Side-chain preferences of a minibinder against a YtoQ family protein

The binder covers a broad surface of a YtoQ family protein from Cyclostephanos tholiformis, made of valine-rich strands, a largely hydrophobic helix face and loops bearing charged residues. The structures and binding outcomes described here are all predictions, untested by experiment.

The target sequence is MPVDVVFSGPVTDHAASDDCGGMILGGEPDKYWHDHKGAMINAIRTRNGIEDADVVVVRFGEKYKQWNAAFDAGYASALGKSLIILQQPEHDHPLKEVDAAAMAVARDPVQVVQILRYVLEGTLPG

The starting minibinder, of 64 residues, is GIKVRREGDYVVMELTLDELLEVLRASVFDIPNEPIRSPLVSREEVKRRMRALKGRRIRVRFIQ

Folding the sequences together gives this model.
């Protein structure tokens, strides 16, 4: 099958993320500054990924607070990227300004794919 | 096969749309059980924003 997208998304292995700052910038014994080094490297990778993207999909889930995801959505919006928010209805009110910056707010992955299919095939479903 | 590489905290994959759906479903832990409803943004706004991407592979960044 022909390839439609170049996707970048998070891995599930958080141990590599936590240590990347020490591996690149040198070791840091203070936990706060160790976390800060890792955050700096991850911020560079996130910023580069957003800058390189045509479409940025930001998901807001229920279980963990996603303050960084809202920051990333704001960055994508400021760069004029086509932003799609993927979230449950419980987030509609607290994230209303983030949602207002988005091209679309989807409830599930099928809606995200339907939007992308329009780009590739020229037809929205229904 | 699917081309896959790792870039720090991110995996980069070349996917069809059907493969993307499966990746996104695997990444979203609390997928709703309800019927799919319209996006919250107008279809005309979607058409305007996506028009520039027509005819090429789409680079999609997923954040959660």
């Amino acid at each position: 099958m022909p390839v439609d997208v170049v996707f970048s998304g998070p891995v599930t292995d958080h141990a590599a993320s936590d240590d990347c700052g020490g591996m690149i910038l040198g070791g840091e014994p203070d936990k706060y500054w160790h976390d800060h080094k890792g955050a700096m490297i991850n911020a560079i990778r996130t910023r580069n990924g957003i800058e390189d993207a045509d479409v940025v999909v930001v998901r807001f889930g229920e279980k963990y607070k996603q303050w960084n995801a809202a920051f990333d959505a704001g960055y994508a919006s400021a760069l004029g990227k086509s932003l799609i928010i993927l979230q449950q209805p419980e987030h509609d009110h607290p994230l209303k300004e983030v949602d207002a910056a988005a091209m679309a707010v989807a409830r599930d992955p099928v809606q995200v794919v339907q939007i992308l299919r329009y780009v590739l095939e020229g037809t929205l479903p229904g | 096969g699917i081309k896959v590489r790792r870039e720090g905290d991110y995996v980069v994959m070349e996917l069809t749309l059907d493969e993307l759906l499966e990746v996104l479903r695997a990444s979203v832990f609390d997928i709703p059980n309800e019927p799919i409803r319209s996006p919250l943004v107008s279809r005309e706004e979607v058409k305007r924003r996506m028009r520039a991407l027509k005819g090429r592979r789409i680079r999609v960044r997923f954040i959660q």

The binder's second and third strands pair with the target's backbone, while its two helices and the long loop between them pack against target side chains. Each step mutates the running best, initially this starting design.

It would seem that S38P leaves predicted affinity higher. Serine and proline alike only graze the target from the long loop, but binder Arg37 now packs against target Pro89 and binder Pro39 against target Gln111, while a few contacts further along the chain disappear. Proline may stiffen the loop in a useful shape. The mutation is carried forward.

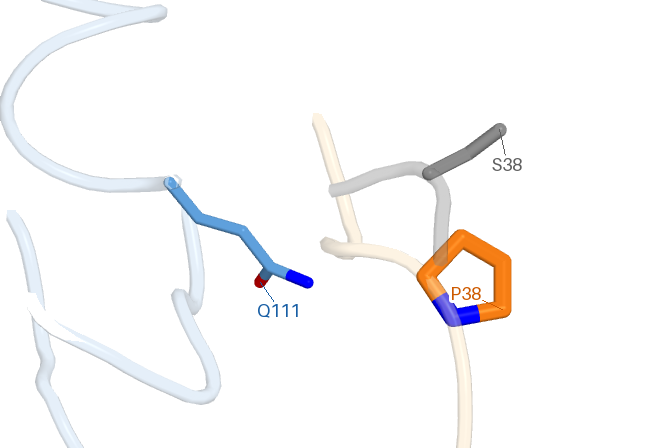
S38P beside target Gln111, with the old side chain in gray, the new one in orange and the target's residues in blue. Each close-up shows one of several predicted models, with close polar atoms joined by dashes; the text follows the consensus of the predictions, so the two can differ.

Versus the running best, L40N is predicted to bind far more weakly. Binder Leu40 packs against target Val105 and pairs with its backbone. Asparagine instead hydrogen-bonds to the backbone of target Asp99, Ala102 and Met103, and both packing contacts gained in the loop with S38P vanish. The polar side chain apparently draws the loop out of place.

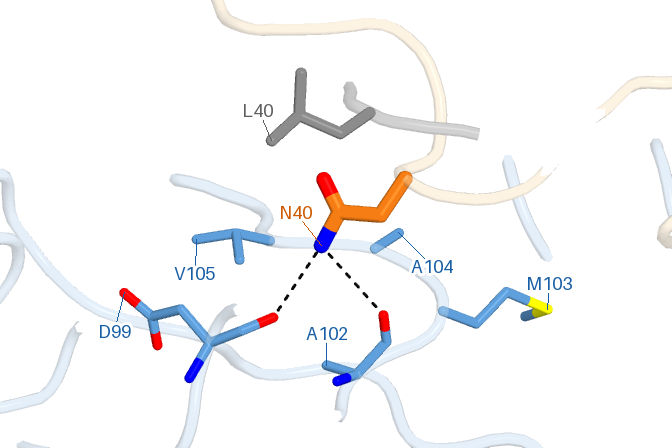
L40N near target Asp99, Met103 and Val105, with the old binder laid onto the new pose.

The modelled interface after D9W+P32L+M50Q+R56N is far less stable. The original residues form salt bridges with target Arg45 and Asp54 and pack against target Gln88 and Val119. Losing both bridging charges may matter, but the variant cannot be placed reliably, so its contacts are unknown.

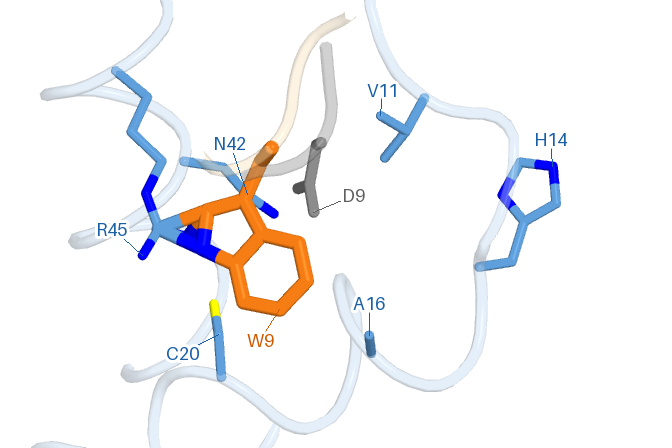
D9W near target Val11, Asn42 and Arg45.

It would seem that E7I+L15F+L40N+K54L leaves predicted affinity far lower. Binder Glu7 and Lys54 have no steady contacts, whereas Leu15 rests on target Phe7. No dependable pose emerges. L40N is costly alone, so the part played by the others remains open.

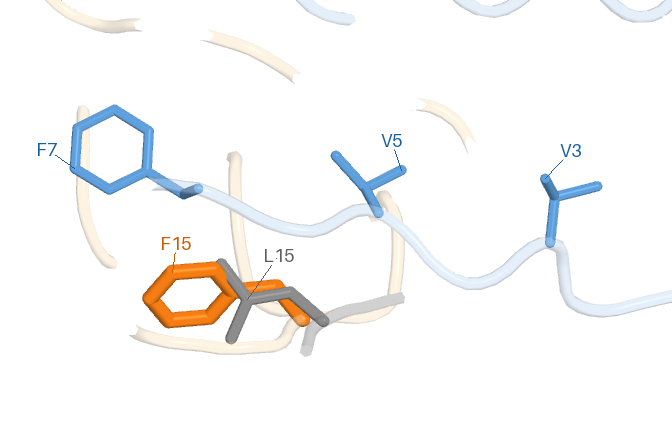
L15F near target Val3, Val5 and Phe7.

The Y10F variant is expected to be the weaker binder. The ring, on the binder's second strand, still lies against target Gly9 and Pro10 but loses target Ser8, suggesting that the hydroxyl helps complete the fit.

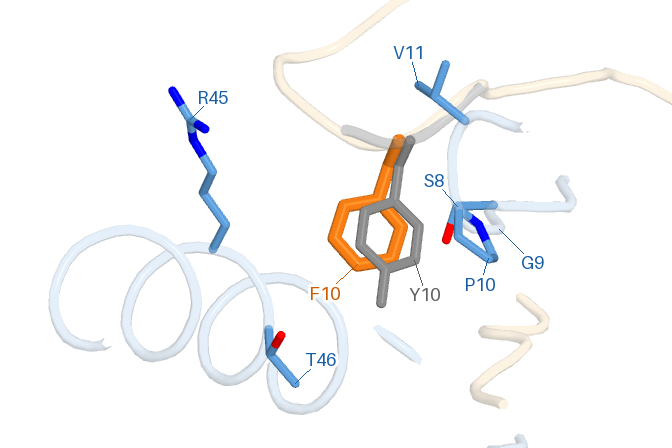
Y10F near target Ser8, Gly9 and Pro10.

After V28L, the computed interface is plausibly less stable. This loop residue keeps target Arg59 and reaches target Pro109, but binder Tyr10 and Arg59 each lose some packing. The larger side chain may shift the surrounding fit.

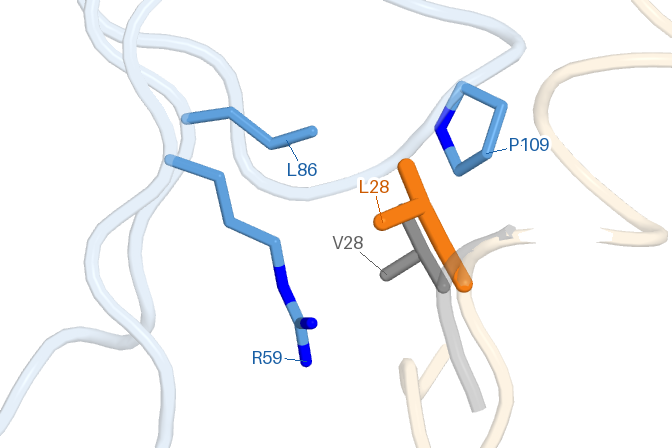
V28L among target Arg59, Leu86 and Pro109.

M13S appears to lower predicted affinity. Serine preserves the second strand's backbone hydrogen bond with target Phe7 but loses methionine's packing against that residue, probably because it is too short and polar to cover an aromatic ring.

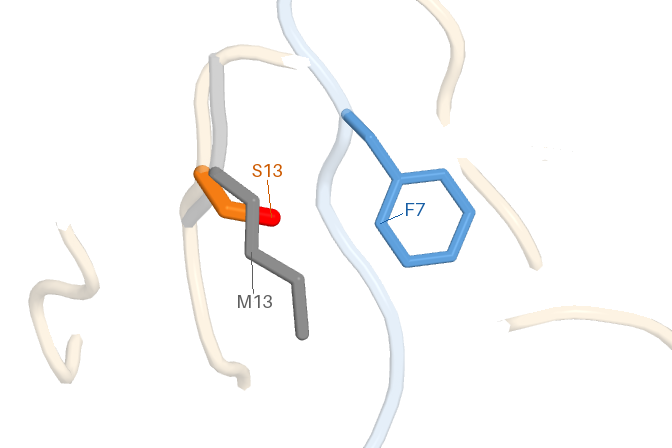
M13S beside target Phe7.

Against the running best, L15P is predicted to be much the weaker binder. Proline still touches target Phe7, but the backbone hydrogen bonds to target Asp4 and Val5 disappear, as does binder Leu17's hold on target Asp4. Lacking an amide hydrogen, proline likely interrupts the strand pairing.

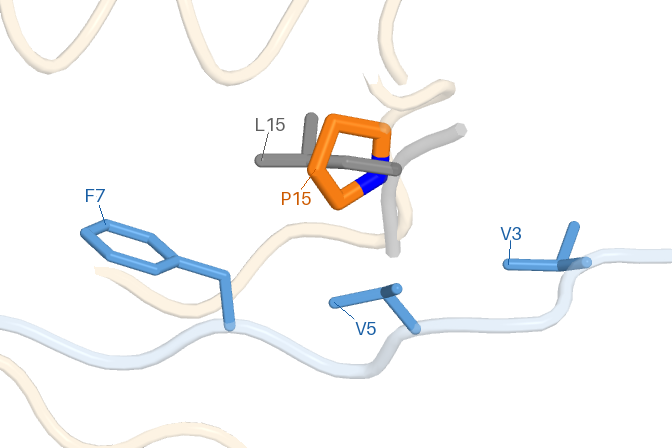
L15P near target Val3, Val5 and Phe7.

The modelled interface after L15F+L53R+K54R+R56Q is far less stable, with no trustworthy pose. Beforehand, binder Leu53 packs against target Asp54 and binder Arg56 forms a salt bridge with it. Disturbing these contacts, or crowding target Phe7 with a second ring, could contribute.

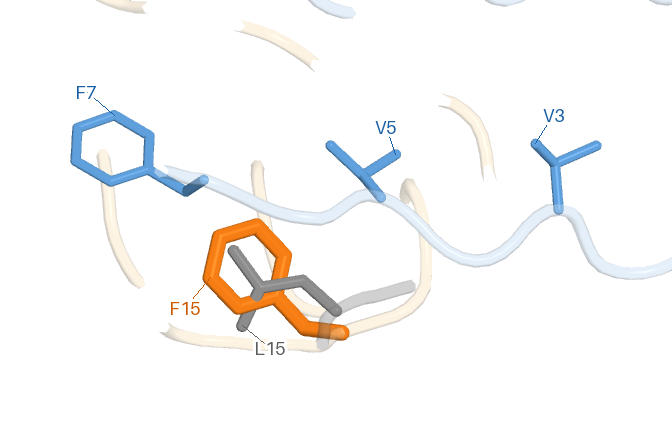
L15F with target Val3, Val5 and Phe7.

It would seem that D9T+P32L+R37I+V46G leaves predicted affinity far lower. The mutations remove the charge facing target Arg45, replace loop residues touching target Gln88 and Pro89, and delete a side chain lying on target Met103 and Tyr118. Glycine may also loosen the second helix, but the resulting complex is too uncertain to interpret.

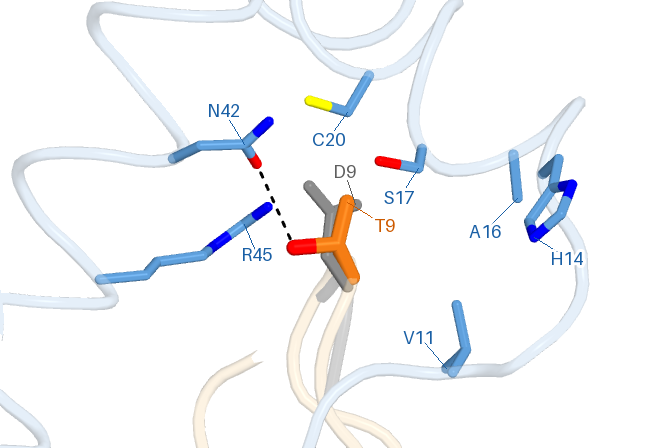
D9T near target Val11, Ser17 and Arg45.

The M13Y+L15A+L40D+F62L variant is expected to bind far more weakly. Binder Met13, Leu15 and Phe62 all pack against target Phe7, and binder Leu40 against target Val105. Reshaping the first patch while adding a charge to the second may be too disruptive, though there is no reliable pose to confirm it.

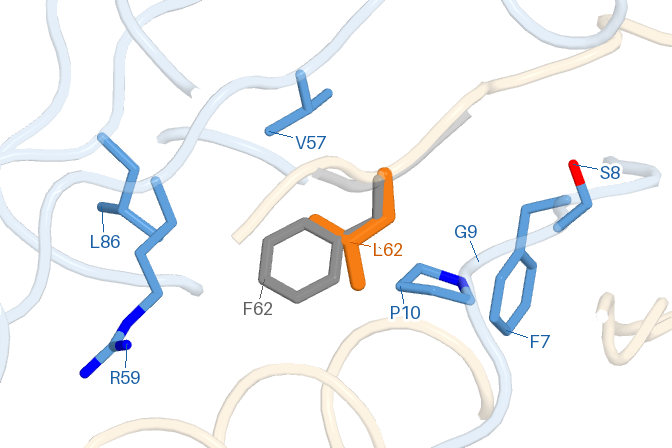
F62L among target Phe7, Val57 and Arg59.

After E34I+E45Q+R49S+R61K, the computed interface is plausibly more stable. In the binder's second helix, Gln45 keeps its packing against target Met103 and adds hydrogen bonds to the backbone of target Ala100, Ala102 and Met103, as an amide can donate where a carboxylate cannot. Binder Ser49 loses arginine's bond to target Gly80, retains the one to Ser82, and packs against target Met103 and Val119. Binder Lys61 keeps arginine's contacts, and position 34 has no steady partner either way. The helix mutations offer a likely explanation, but none is tested alone. All four are carried forward.

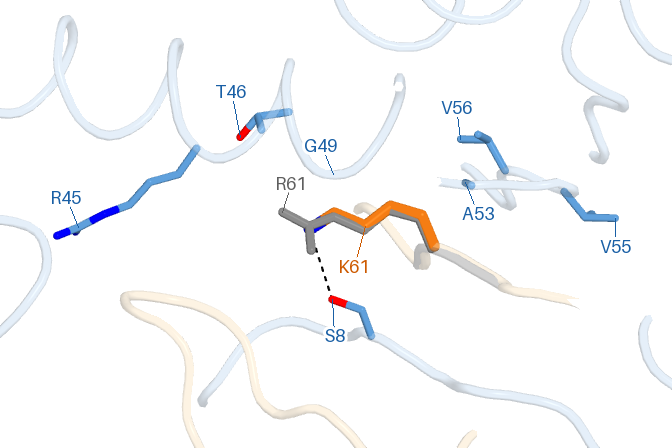
R61K near target Ser8, Gly49 and Val55.

L40M seems to leave predicted affinity where it was, and is not adopted. Unlike asparagine, methionine keeps both packing and backbone pairing with target Val105, suggesting that hydrophobicity matters more here than exact shape.

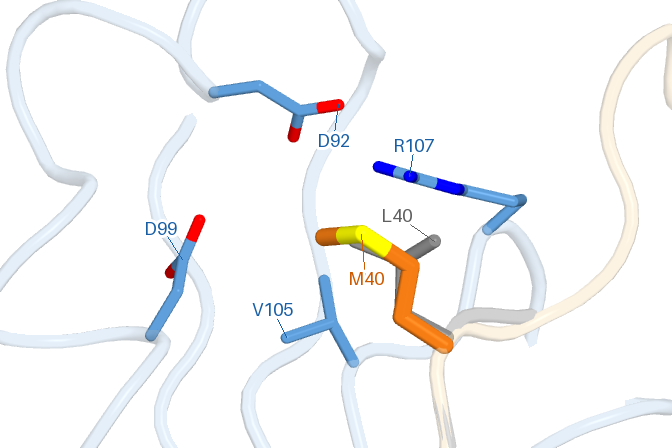
L40M near target Val105 and Arg107.

The L21I variant is predicted to bind about equally well, and the running best stands. In the first helix, isoleucine retains target Val113 but gives up Pro109 and Val110. Those contacts may be dispensable, or offset by binder Leu17 reaching target Val113.

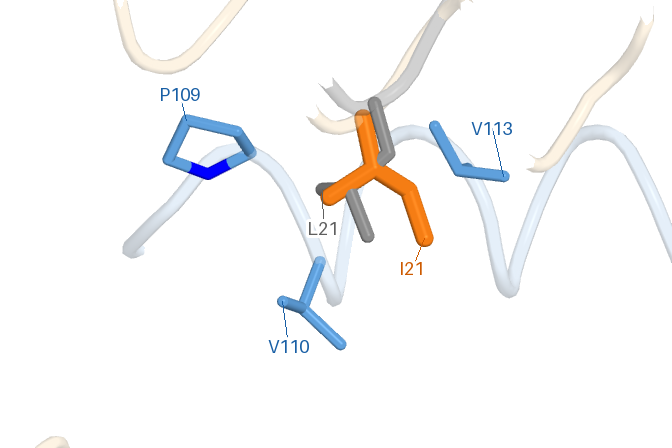
L21I against target Pro109, Val110 and Val113.

The modelled interface after P38T+P39Y+F62N+I63Q is far less stable, and the binder's placement becomes uncertain. Two loop prolines contacting target Arg107 and Gln111 are lost, while polar amides replace third-strand side chains packed against target Phe7, Val57, Ile50 and Val58. Either a looser loop or poorer hydrophobic packing could be responsible.

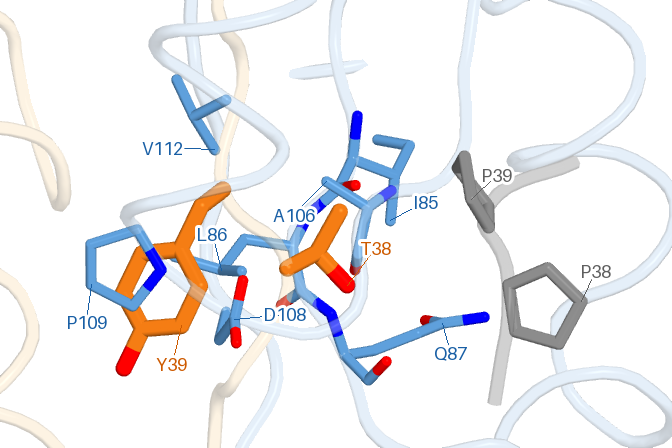
P38T+P39Y near target Ala106, Asp108 and Pro109, with the variant laid onto the earlier design's pose.

It would seem that M13T+L15V+L53Y+G55I leaves predicted affinity far lower. The second strand stays paired, and binder Tyr53 adds hydrogen bonds to target Asp54 and Ser82, but binder Ile55 loses glycine's backbone bond to target Leu120. That loop may need glycine's flexibility, although the contacts hardly explain so large a drop.

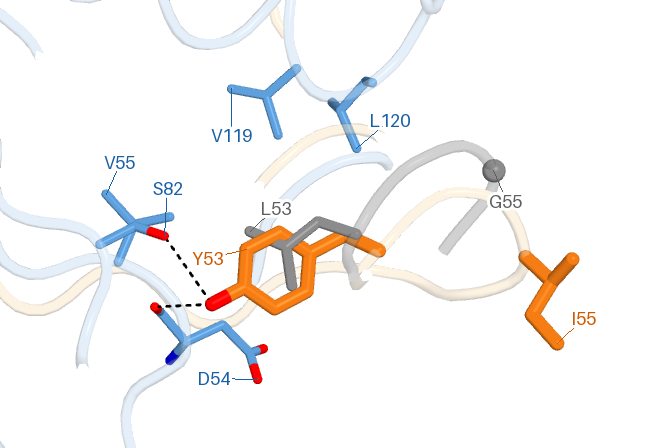
L53Y+G55I near target Asp54, Ser82 and Leu120.

Versus the running best, P38W is expected to be the weaker binder. Tryptophan only brushes target Gln111 and Gln114, the backbone bond to target Arg107 is lost, and binder Arg37 leaves target Pro89. This fits a role for proline in shaping the loop.

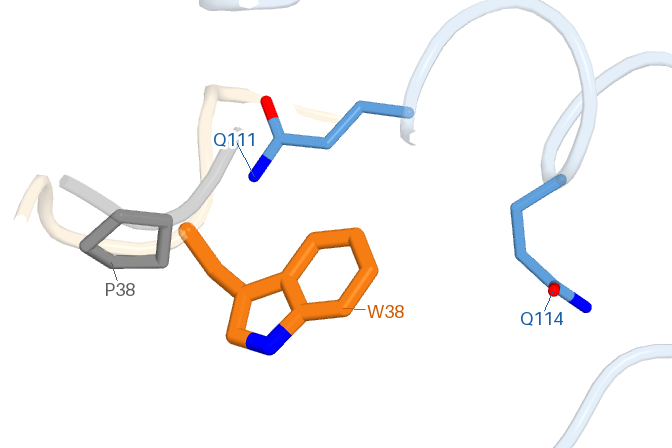
P38W beside target Gln111 and Gln114.

After F29I+K54S+I58R+V60M, the computed interface is far less stable. Binder position 29 loses target Arg59 and Tyr64, and position 54 its glancing contacts. In the third strand, Arg58 brings a charge beside target Leu120 and loses pairing with target Asp4, while binder Met60 packs against target Phe7 and Val57 instead of Val5. These effects cannot be separated.

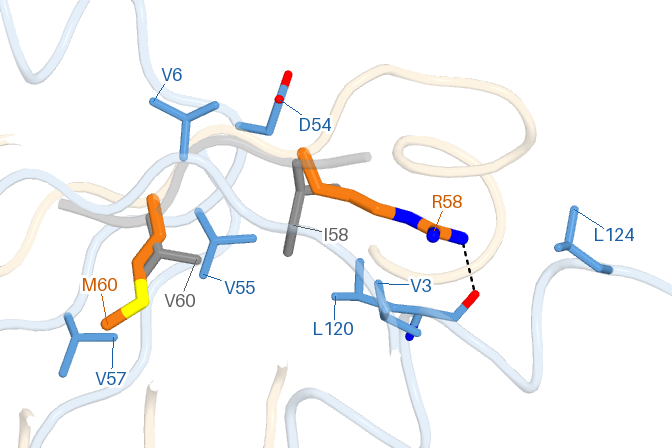
I58R+V60M near target Val6, Val57 and Leu120.

K61E seems to leave predicted affinity about where it was, and is not adopted. Glutamate keeps the hydrogen bond to target Ser8 and the backbone pairing with target Val55 and Val57, so charge appears to matter little at this third-strand position.

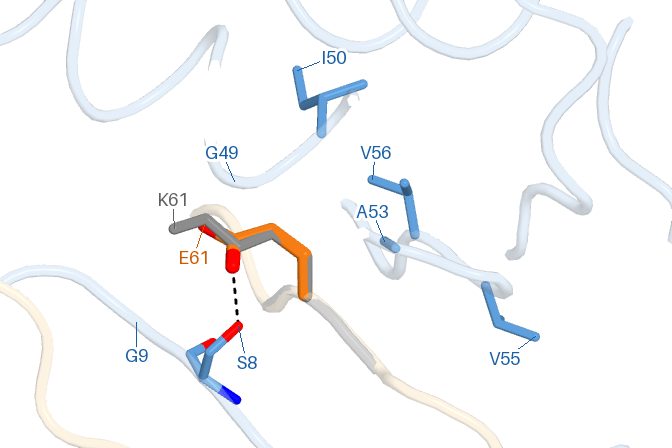
K61E near target Ser8, Gly49 and Val55.

The best design overall carries E34I+S38P+E45Q+R49S+R61K, has a confidently modelled interface and is predicted to bind far better than the start. Its sequence is GIKVRREGDYVVMELTLDELLEVLRASVFDIPNIPIRPPLVSREQVKRSMRALKGRRIRVKFIQ

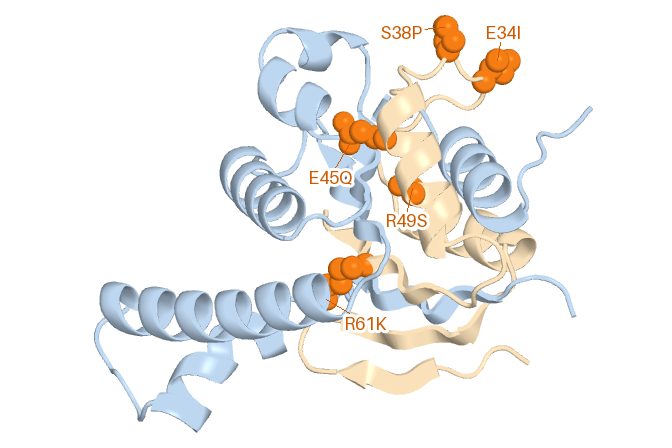
The final complex, with the target in pale blue, the binder in pale orange and the side chains that differ from the start as orange spheres.

The predictions favor a binder whose second and third strands pair without interruption along target Asp4 to Val11 and Asp54 to Arg59. On the binder, they favor tyrosine at 10, methionine over serine at 13, compact valine at 28, proline at 38, and leucine or methionine at 40 against target Val105. Binder Gln45 and Ser49 near target Met103, and the hydrophobic binder residues Ile58, Val60, Phe62 and Ile63, also appear worth keeping, though the evidence comes only from combined mutations. Position 21 tolerates isoleucine, and position 61 either charge. The predictions disfavor proline at 15, a polar residue at 40, added bulk at 28 or 38, and the replacement of several packed hydrophobic side chains at once.